User: A tyrosine on a strand of N-(5'-phosphoribosyl)anthranilate isomerase, from the Terrabacteria group, offers a binder both a ring to lean on and a hydroxyl to hydrogen-bond with. How does this 65-residue minibinder meet the site around it?

Target: MTRIKICGLRTAQDIQVVATLPCSYVGFVFARASRRAITFEQAKTLRKQLLCVCANKHKIAPATVGVFVNEAVDVVAHCLNSGVCDICQLHGVEDENYIARLRKLSDKPCIQALRITSAADVAKAQHSKADYVLLDAGAGDGKSFNWTFAQAMTRPYFLAGGLNSQNVTEAITVLHPFAVDVSSGVEEQGHKSELKMNAFCTAVVNADKASKKEVQHG

Starting binder: MSDESAEAARRRMIRESGLSPELQEEALEVIREQAGFDPDPNSPYFREMLYRVASYLAVLKELER

Predicted starting complex, target first:
Amino acid sequence: MTRIKICGLRTAQDIQVVATLPCSYVGFVFARASRRAITFEQAKTLRKQLLCVCANKHKIAPATVGVFVNEAVDVVAHCLNSGVCDICQLHGVEDENYIARLRKLSDKPCIQALRITSAADVAKAQHSKADYVLLDAGAGDGKSFNWTFAQAMTRPYFLAGGLNSQNVTEAITVLHPFAVDVSSGVEEQGHKSELKMNAFCTAVVNADKASKKEVQHG
Amino acid sequence: MSDESAEAARRRMIRESGLSPELQEEALEVIREQAGFDPDPNSPYFREMLYRVASYLAVLKELER
Repeated sequence: MTRIKICGLRTAQDIQVVATLPCSYVGFVFARASRRAITFEQAKTLRKQLLCVCANKHKIAPATVGVFVNEAVDVVAHCLNSGVCDICQLHGVEDENYIARLRKLSDKPCIQALRITSAADVAKAQHSKADYVLLDAGAGDGKSFNWTFAQAMTRPYFLAGGLNSQNVTEAITVLHPFAVDVSSGVEEQGHKSELKMNAFCTAVVNADKASKKEVQHG
Repeated sequence: MSDESAEAARRRMIRESGLSPELQEEALEVIREQAGFDPDPNSPYFREMLYRVASYLAVLKELER
């Protein structure tokens, strides 16, 4: 079963929609340069709302993933330990020393995001000491991702970068990632679209059903 | 690593989560039910699931007040 991450949530309406979706992860962006950035106080409020809405439906809420870019390790640890987020995602140039220091300060899971433009980038992802790795084709243009590099992975990974309801089925069928991550691919004019979020999740669920039929036939 | 069994490791991590003793046993049951198996306590999946379930149980307790 391919897990779904919906990143860049900002509003109470975003929370109301994702609480109805079969996602395992939701992302809050803390990198100030991002147009999707929110504050820690906003994230606390949205996380509390998510937990309450899901609990009222007798549903385990998705994990909240805090996305950081080159943030001080103590700040990341504080966010994890105070319940601002459940998982951190390191989307800058954080190295193995940074990850080791973070692990001494918090036992909560860590995702290392790595931009994939070469076989060397895949090797870094393969050997990362983070709990999860995220393979990001987002070199700023939202376009090309050489899936051949990702096919060399032998560990579970999040697949990110330019995914949407039109291409995620093929990505799942070709790569079999642990999870798929989407942000702009479910937005309309810079805002999360309920219609696009539903379509993305439906495409993932349908791709998994098709894969199960293929395995049973083979 | 120690000779700690998988079950002992799961229970230790649940004790260290900050849940009250009465919720600690419920947390393990909910994790098993949601997973459909006993997750490997050394996997990031178990740690992730533990924090999600602990948050869920804490909110349910608040709603019952």

Model: All structures and outcomes here are computed predictions, with nothing measured experimentally. That tyrosine is the target's Y132, touched by P44 and E48 of the binder's third helix. Further along that helix, R47 and Y51 meet the target's D107–P109 loop, R52 and Y56 meet its loop around I60, and V59 rests on its helix bearing L51, C52 and A55. The binder's second helix adds V30 and Q34. Each variant changes the baseline, meaning the best binder so far.

User: What happens with P44→K, R52→F and Y56→M?

Model: The variant ranks far lower. In the baseline, P44 rests on target D131 and Y132, R52 hydrogen-bonds to the backbone of target A61, and Y56 lies against target A55 and H58–I60. The new residues cannot be placed reliably, so no single change takes the blame.

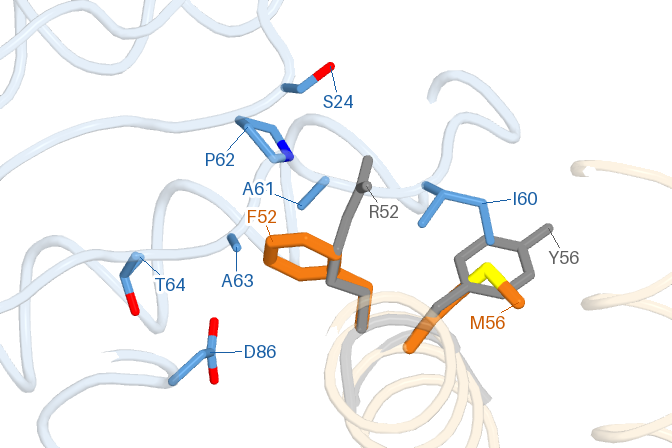
Y56→M and R52→F laid onto the baseline pose near target I60–T64, with old side chains gray, new ones orange and target residues blue. Dashes in these pictures mark polar contacts in a single prediction; the description keeps to bonds found in a majority of the models.

User: And Q34→W, R52→Y and S55→D?

Model: Predicted affinity is much lower. The original residues touch target L51 and I60–A63, while the variant's position is uncertain. Bulky rings or a carboxylate beside leucine may fit poorly.

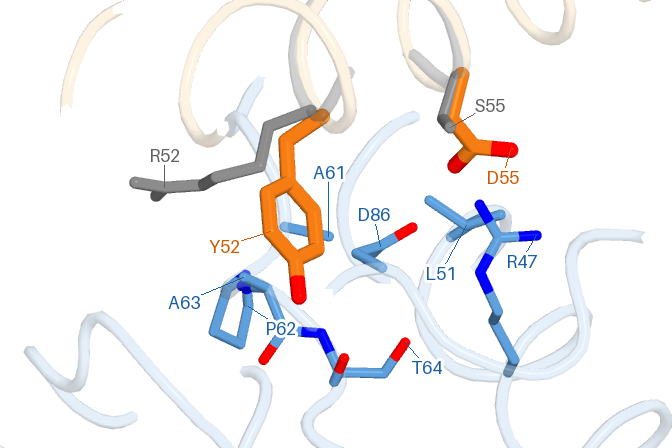
R52→Y and S55→D laid onto the baseline pose near target R47, L51 and A61–T64.

User: What about R47→K, Y56→R and V59→E?

Model: This ranks worse. Binder R47 originally forms a salt bridge with target D131, while Y56 and V59 cover target A55. No dependable pose emerges, though charges plausibly suit that nonpolar spot badly.

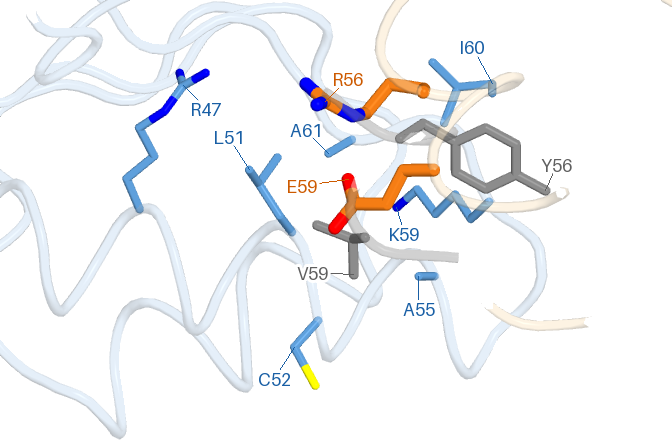
Y56→R and V59→E near target L51, C52, A55 and K59–A61.

User: How do E48→V and R52→Y fare?

Model: The predicted effect is strongly negative. Valine cannot reproduce E48's hydrogen bonds to target Y25 and Y132, and tyrosine may not reach the target backbone as arginine does. Both ideas are inferences, since the variant has no settled placement.

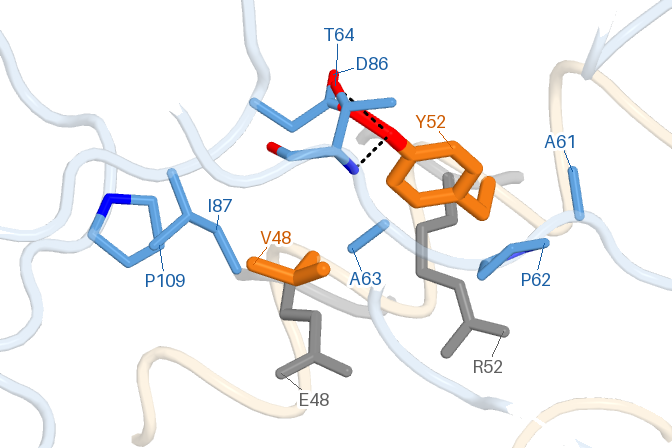
R52→Y and E48→V near target A61–T64, D86 and I87.

User: What do L28→Y, Y51→W and V59→A do?

Model: The rank is about the same, so the baseline stays. Tryptophan keeps target K108 but loses P109 and the hydrogen bond to D107, and alanine reaches only target L51. Binder position 28 makes no lasting contact either way. Binder Q34 leaves target I60, while the first helix gains contacts with target N81, perhaps offsetting the losses.

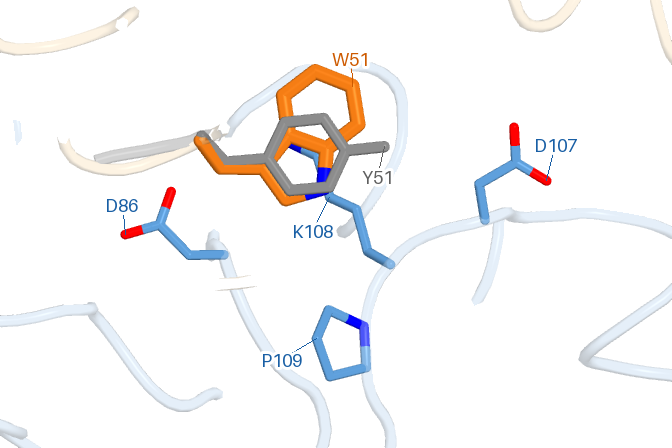
Y51→W beside target D86 and D107–P109.

User: And Y51→R, R52→V and V59→R?

Model: That ranks far worse. The baseline residues pack against target K108, P109, the I60 loop and the L51 helix. Their replacements cannot be located with confidence, so disrupted packing is only a possible cause.

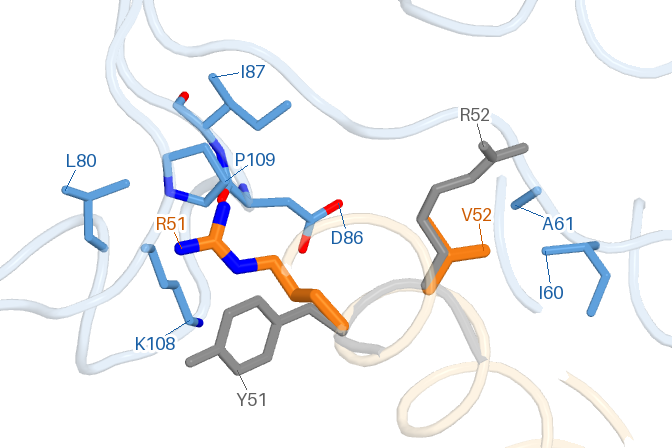
R52→V and Y51→R laid onto the baseline pose near target I60, D86, K108 and P109.

User: What does Y45→E do alone?

Model: Predicted affinity is higher, and this becomes the baseline. The tyrosine only grazes target R3 and Y132, whereas glutamate packs against target F178. A negative charge near target R3 may also help, although no salt bridge appears in this variant.

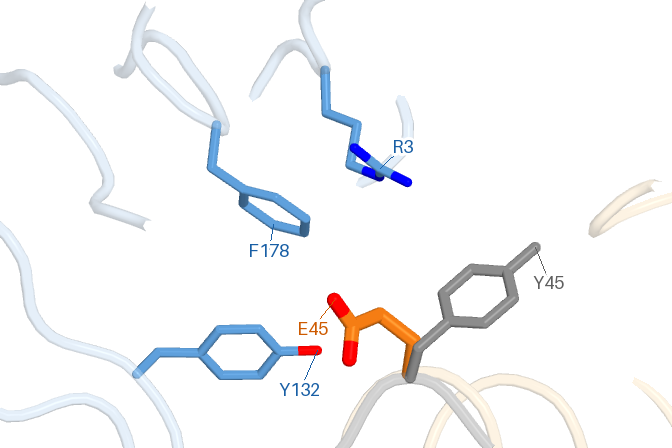
Y45→E among target R3, Y132 and F178.

User: And R47→K by itself?

Model: The predicted effect is neutral, and arginine stays. Lysine rests on target P109, giving up the salt bridge to D131 and the hydrogen bond to the D107 backbone. It also avoids arginine's closeness to the positive target R103, which may compensate.

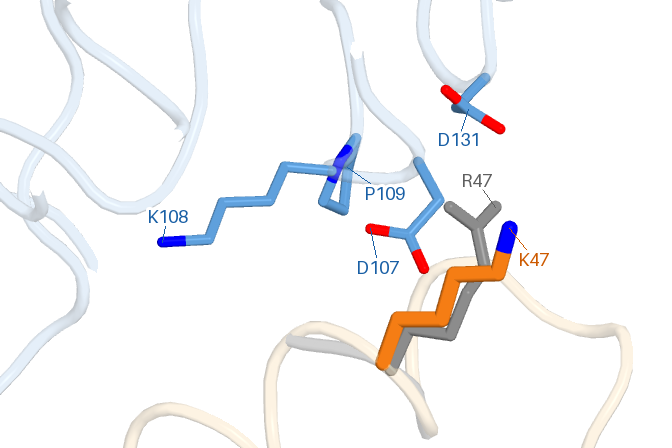
R47→K beside target D107–P109 and D131.

User: What comes of E29→R with V59→T?

Model: The variant ranks higher, and both changes carry forward. Threonine, shaped like valine but bearing a hydroxyl, touches the same target L51, C52 and A55. Binder position 29 has no stable contact before or after. The contacts do not explain the gain or assign it to either change.

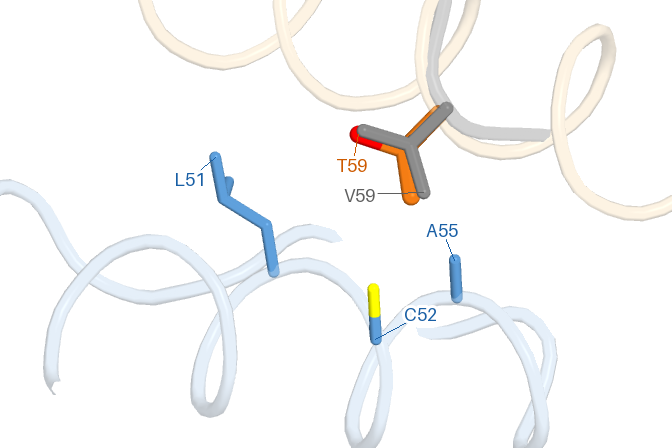
V59→T against target L51, C52 and A55.

User: How about E26→H?

Model: Predicted affinity is lower. Neither side chain holds onto the target. Elsewhere, binder V30 and Q34 gain contacts with target H58–I60, binder R47 is no longer near target R103, and binder S55 loses a hydrogen bond to target R47. These mixed shifts give no clear cause.

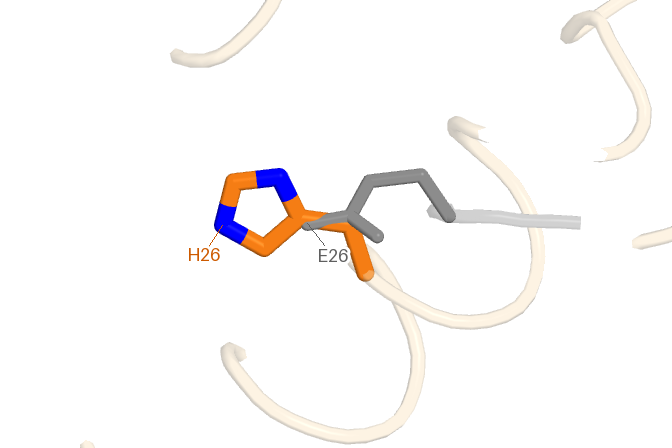
E26→H, with no target residue near enough to draw.

User: What about E45→F, Y56→L and L63→M?

Model: The modelled interface deteriorates sharply. Phenylalanine packs on target R3 and F178 and makes a backbone hydrogen bond to Y132, where this baseline's glutamate makes only glancing contact. However, leucine loses target H58 and methionine loses target A55. Despite some gains elsewhere, binder Y51 also leaves target K108, and S55 leaves target R47 and L51. Looser packing along the helix may outweigh the additions.

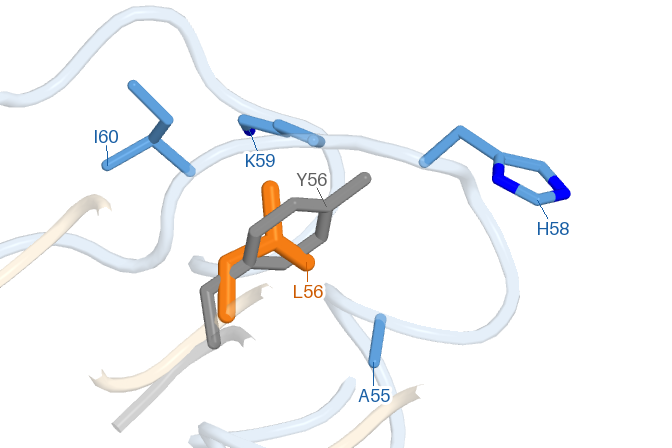
Y56→L beside target A55 and H58–I60.

User: And R10→Y, E26→H and E48→T?

Model: This ranks far better, and all three enter the baseline. Threonine keeps the packing on target I87 and the hydrogen bond to Y132 while releasing Y25. A small, neutral side chain may suit that partly nonpolar surface better than a carboxylate. Binder positions 10 and 26 make no persistent contact. Binder Q34 gains hydrogen bonds to the target backbone at H58 and I60, and V30 meets target I60, while Y56 and L63 shed some packing. E26→H alone ranks lower, which points to the other changes or the combination, without isolating either.

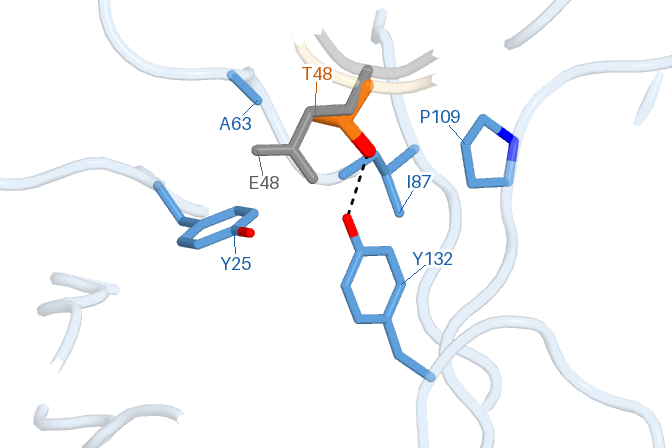
E48→T among target Y25, I87 and Y132.

User: What follows from P44→F, R52→F and L63→Q?

Model: Predicted affinity is far lower. Binder F44 trades target Y132 for P109. F52 touches target A63 and D86, but its ring cannot donate arginine's hydrogen bonds to the I60 and A61 backbone. A new hydrogen bond from Q63 to target N56 apparently falls short of repaying these losses.

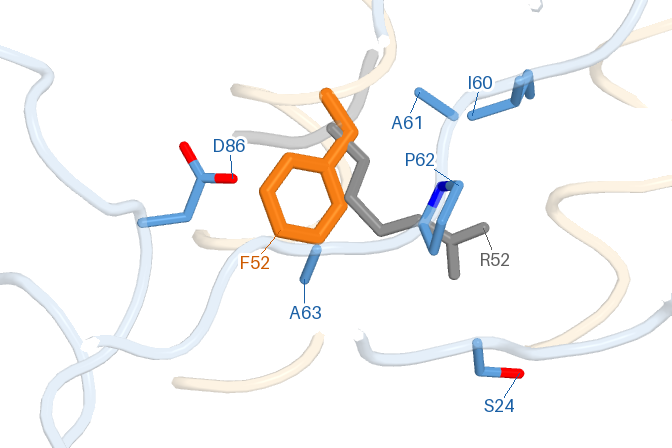
R52→F beside target I60–A63 and D86.

User: How do R47→N and T59→N compare?

Model: The predicted effect is negative. The shorter, uncharged N47 loses arginine's contacts with target D107, P109 and D131, and N59 keeps only target L51. Binder Y56 and L60 pick up target H58, but reduced coverage at the changed positions probably matters more.

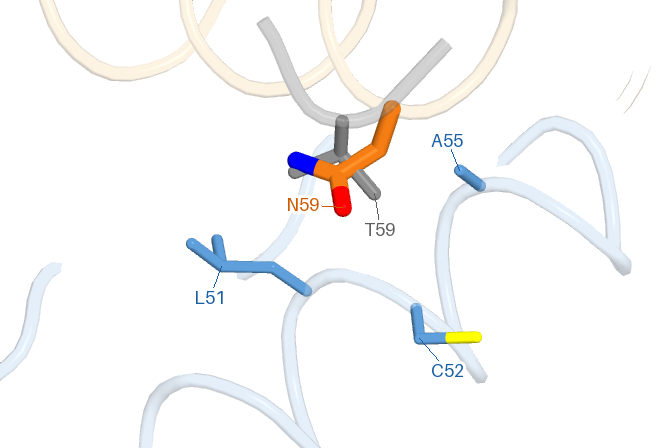
T59→N against target L51, C52 and A55.

User: What about P44→Q, Y51→K and L63→V?

Model: The variant ranks much lower. Glutamine still packs on target D131 and Y132 and adds P109, but the backbone hydrogen bond to Y132 disappears. Lysine merely brushes target K108 and P109, where tyrosine lay against them, perhaps because it lacks a flat ring and repels K108. Binder position 63 remains marginal, and binder E45 and R47 also lose hydrogen bonds.

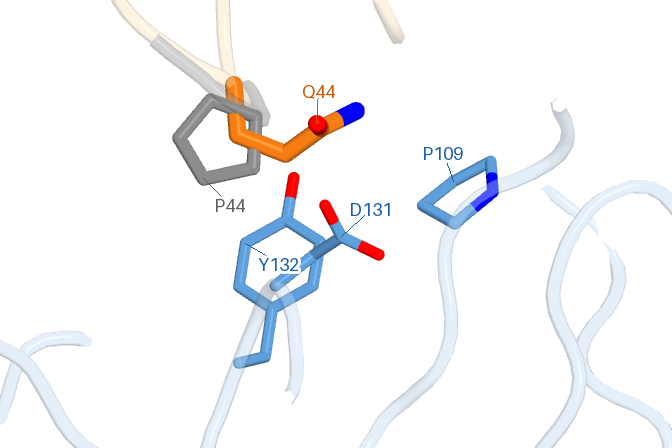
P44→Q near target P109, D131 and Y132.

User: And V30→F with E45→D?

Model: The modelled interface deteriorates greatly. Phenylalanine keeps target H58 but loses I60. Aspartate retains glutamate's contacts in this baseline, a salt bridge to target R3, a backbone hydrogen bond to Y132 and packing on F178, and adds a hydrogen bond to target Y25. The ring may be too large or the acid too short, but the contacts hardly explain so large a drop.

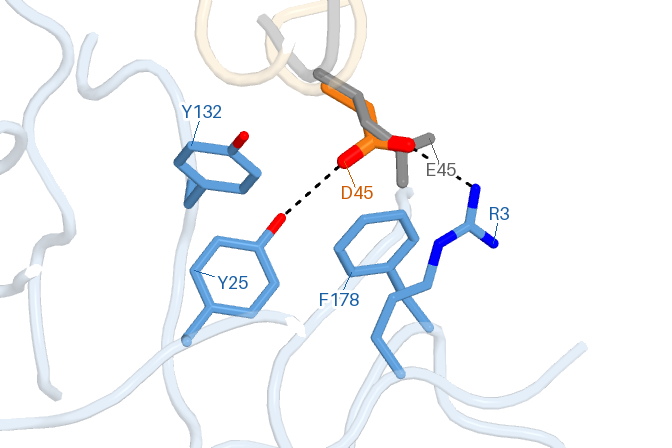
E45→D among target R3, Y25, Y132 and F178.

User: Which design ranks best overall?

Model: The one carrying R10→Y, E26→H, E29→R, Y45→E, E48→T and V59→T, which ranks far higher than the start.

Its sequence: MSDESAEAAYRRMIRESGLSPELQEHALRVIREQAGFDPDPNSPEFRTMLYRVASYLATLKELER

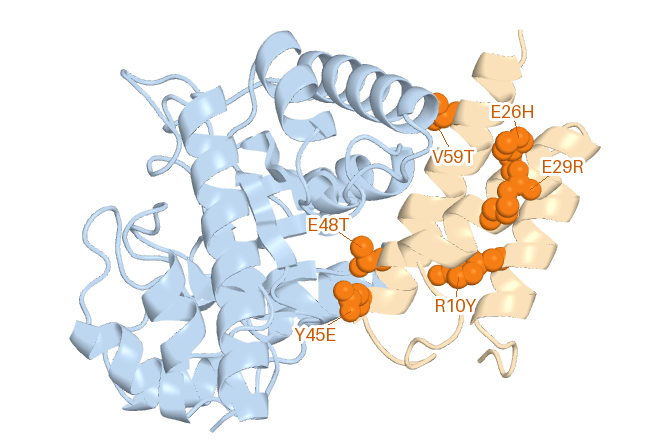
The final complex, with the target pale blue, the binder pale orange and side chains that differ from the start as orange spheres.

User: What does this target want from a binder?

Model: The predictions favor a helix running from the target's Y132 to its A55. At one end, they favor binder P44 against target Y132, glutamate at 45 near target R3 and F178, and a compact hydrogen-bonding threonine at 48 by target I87. Of these, only the glutamate's benefit is shown by a lone change. Binder position 47 accepts a long positive side chain, arginine or lysine, so its salt bridge seems dispensable.

Further along, the favored binder has an aromatic ring at 51 against target K108, arginine at 52 bonding to the target's loop backbone, tyrosine at 56 over target A55 and I60, and a small branched residue at 59. Binder S55 links to target R47 and L51, while V30 and Q34 hold the target's I60 loop.

The predictions argue against replacing binder P44, R52 or Y56, or putting charge at 51 or 59, though that evidence comes entirely from combined changes. Added contacts alone are a poor guide, since several variants gain them and still rank lower.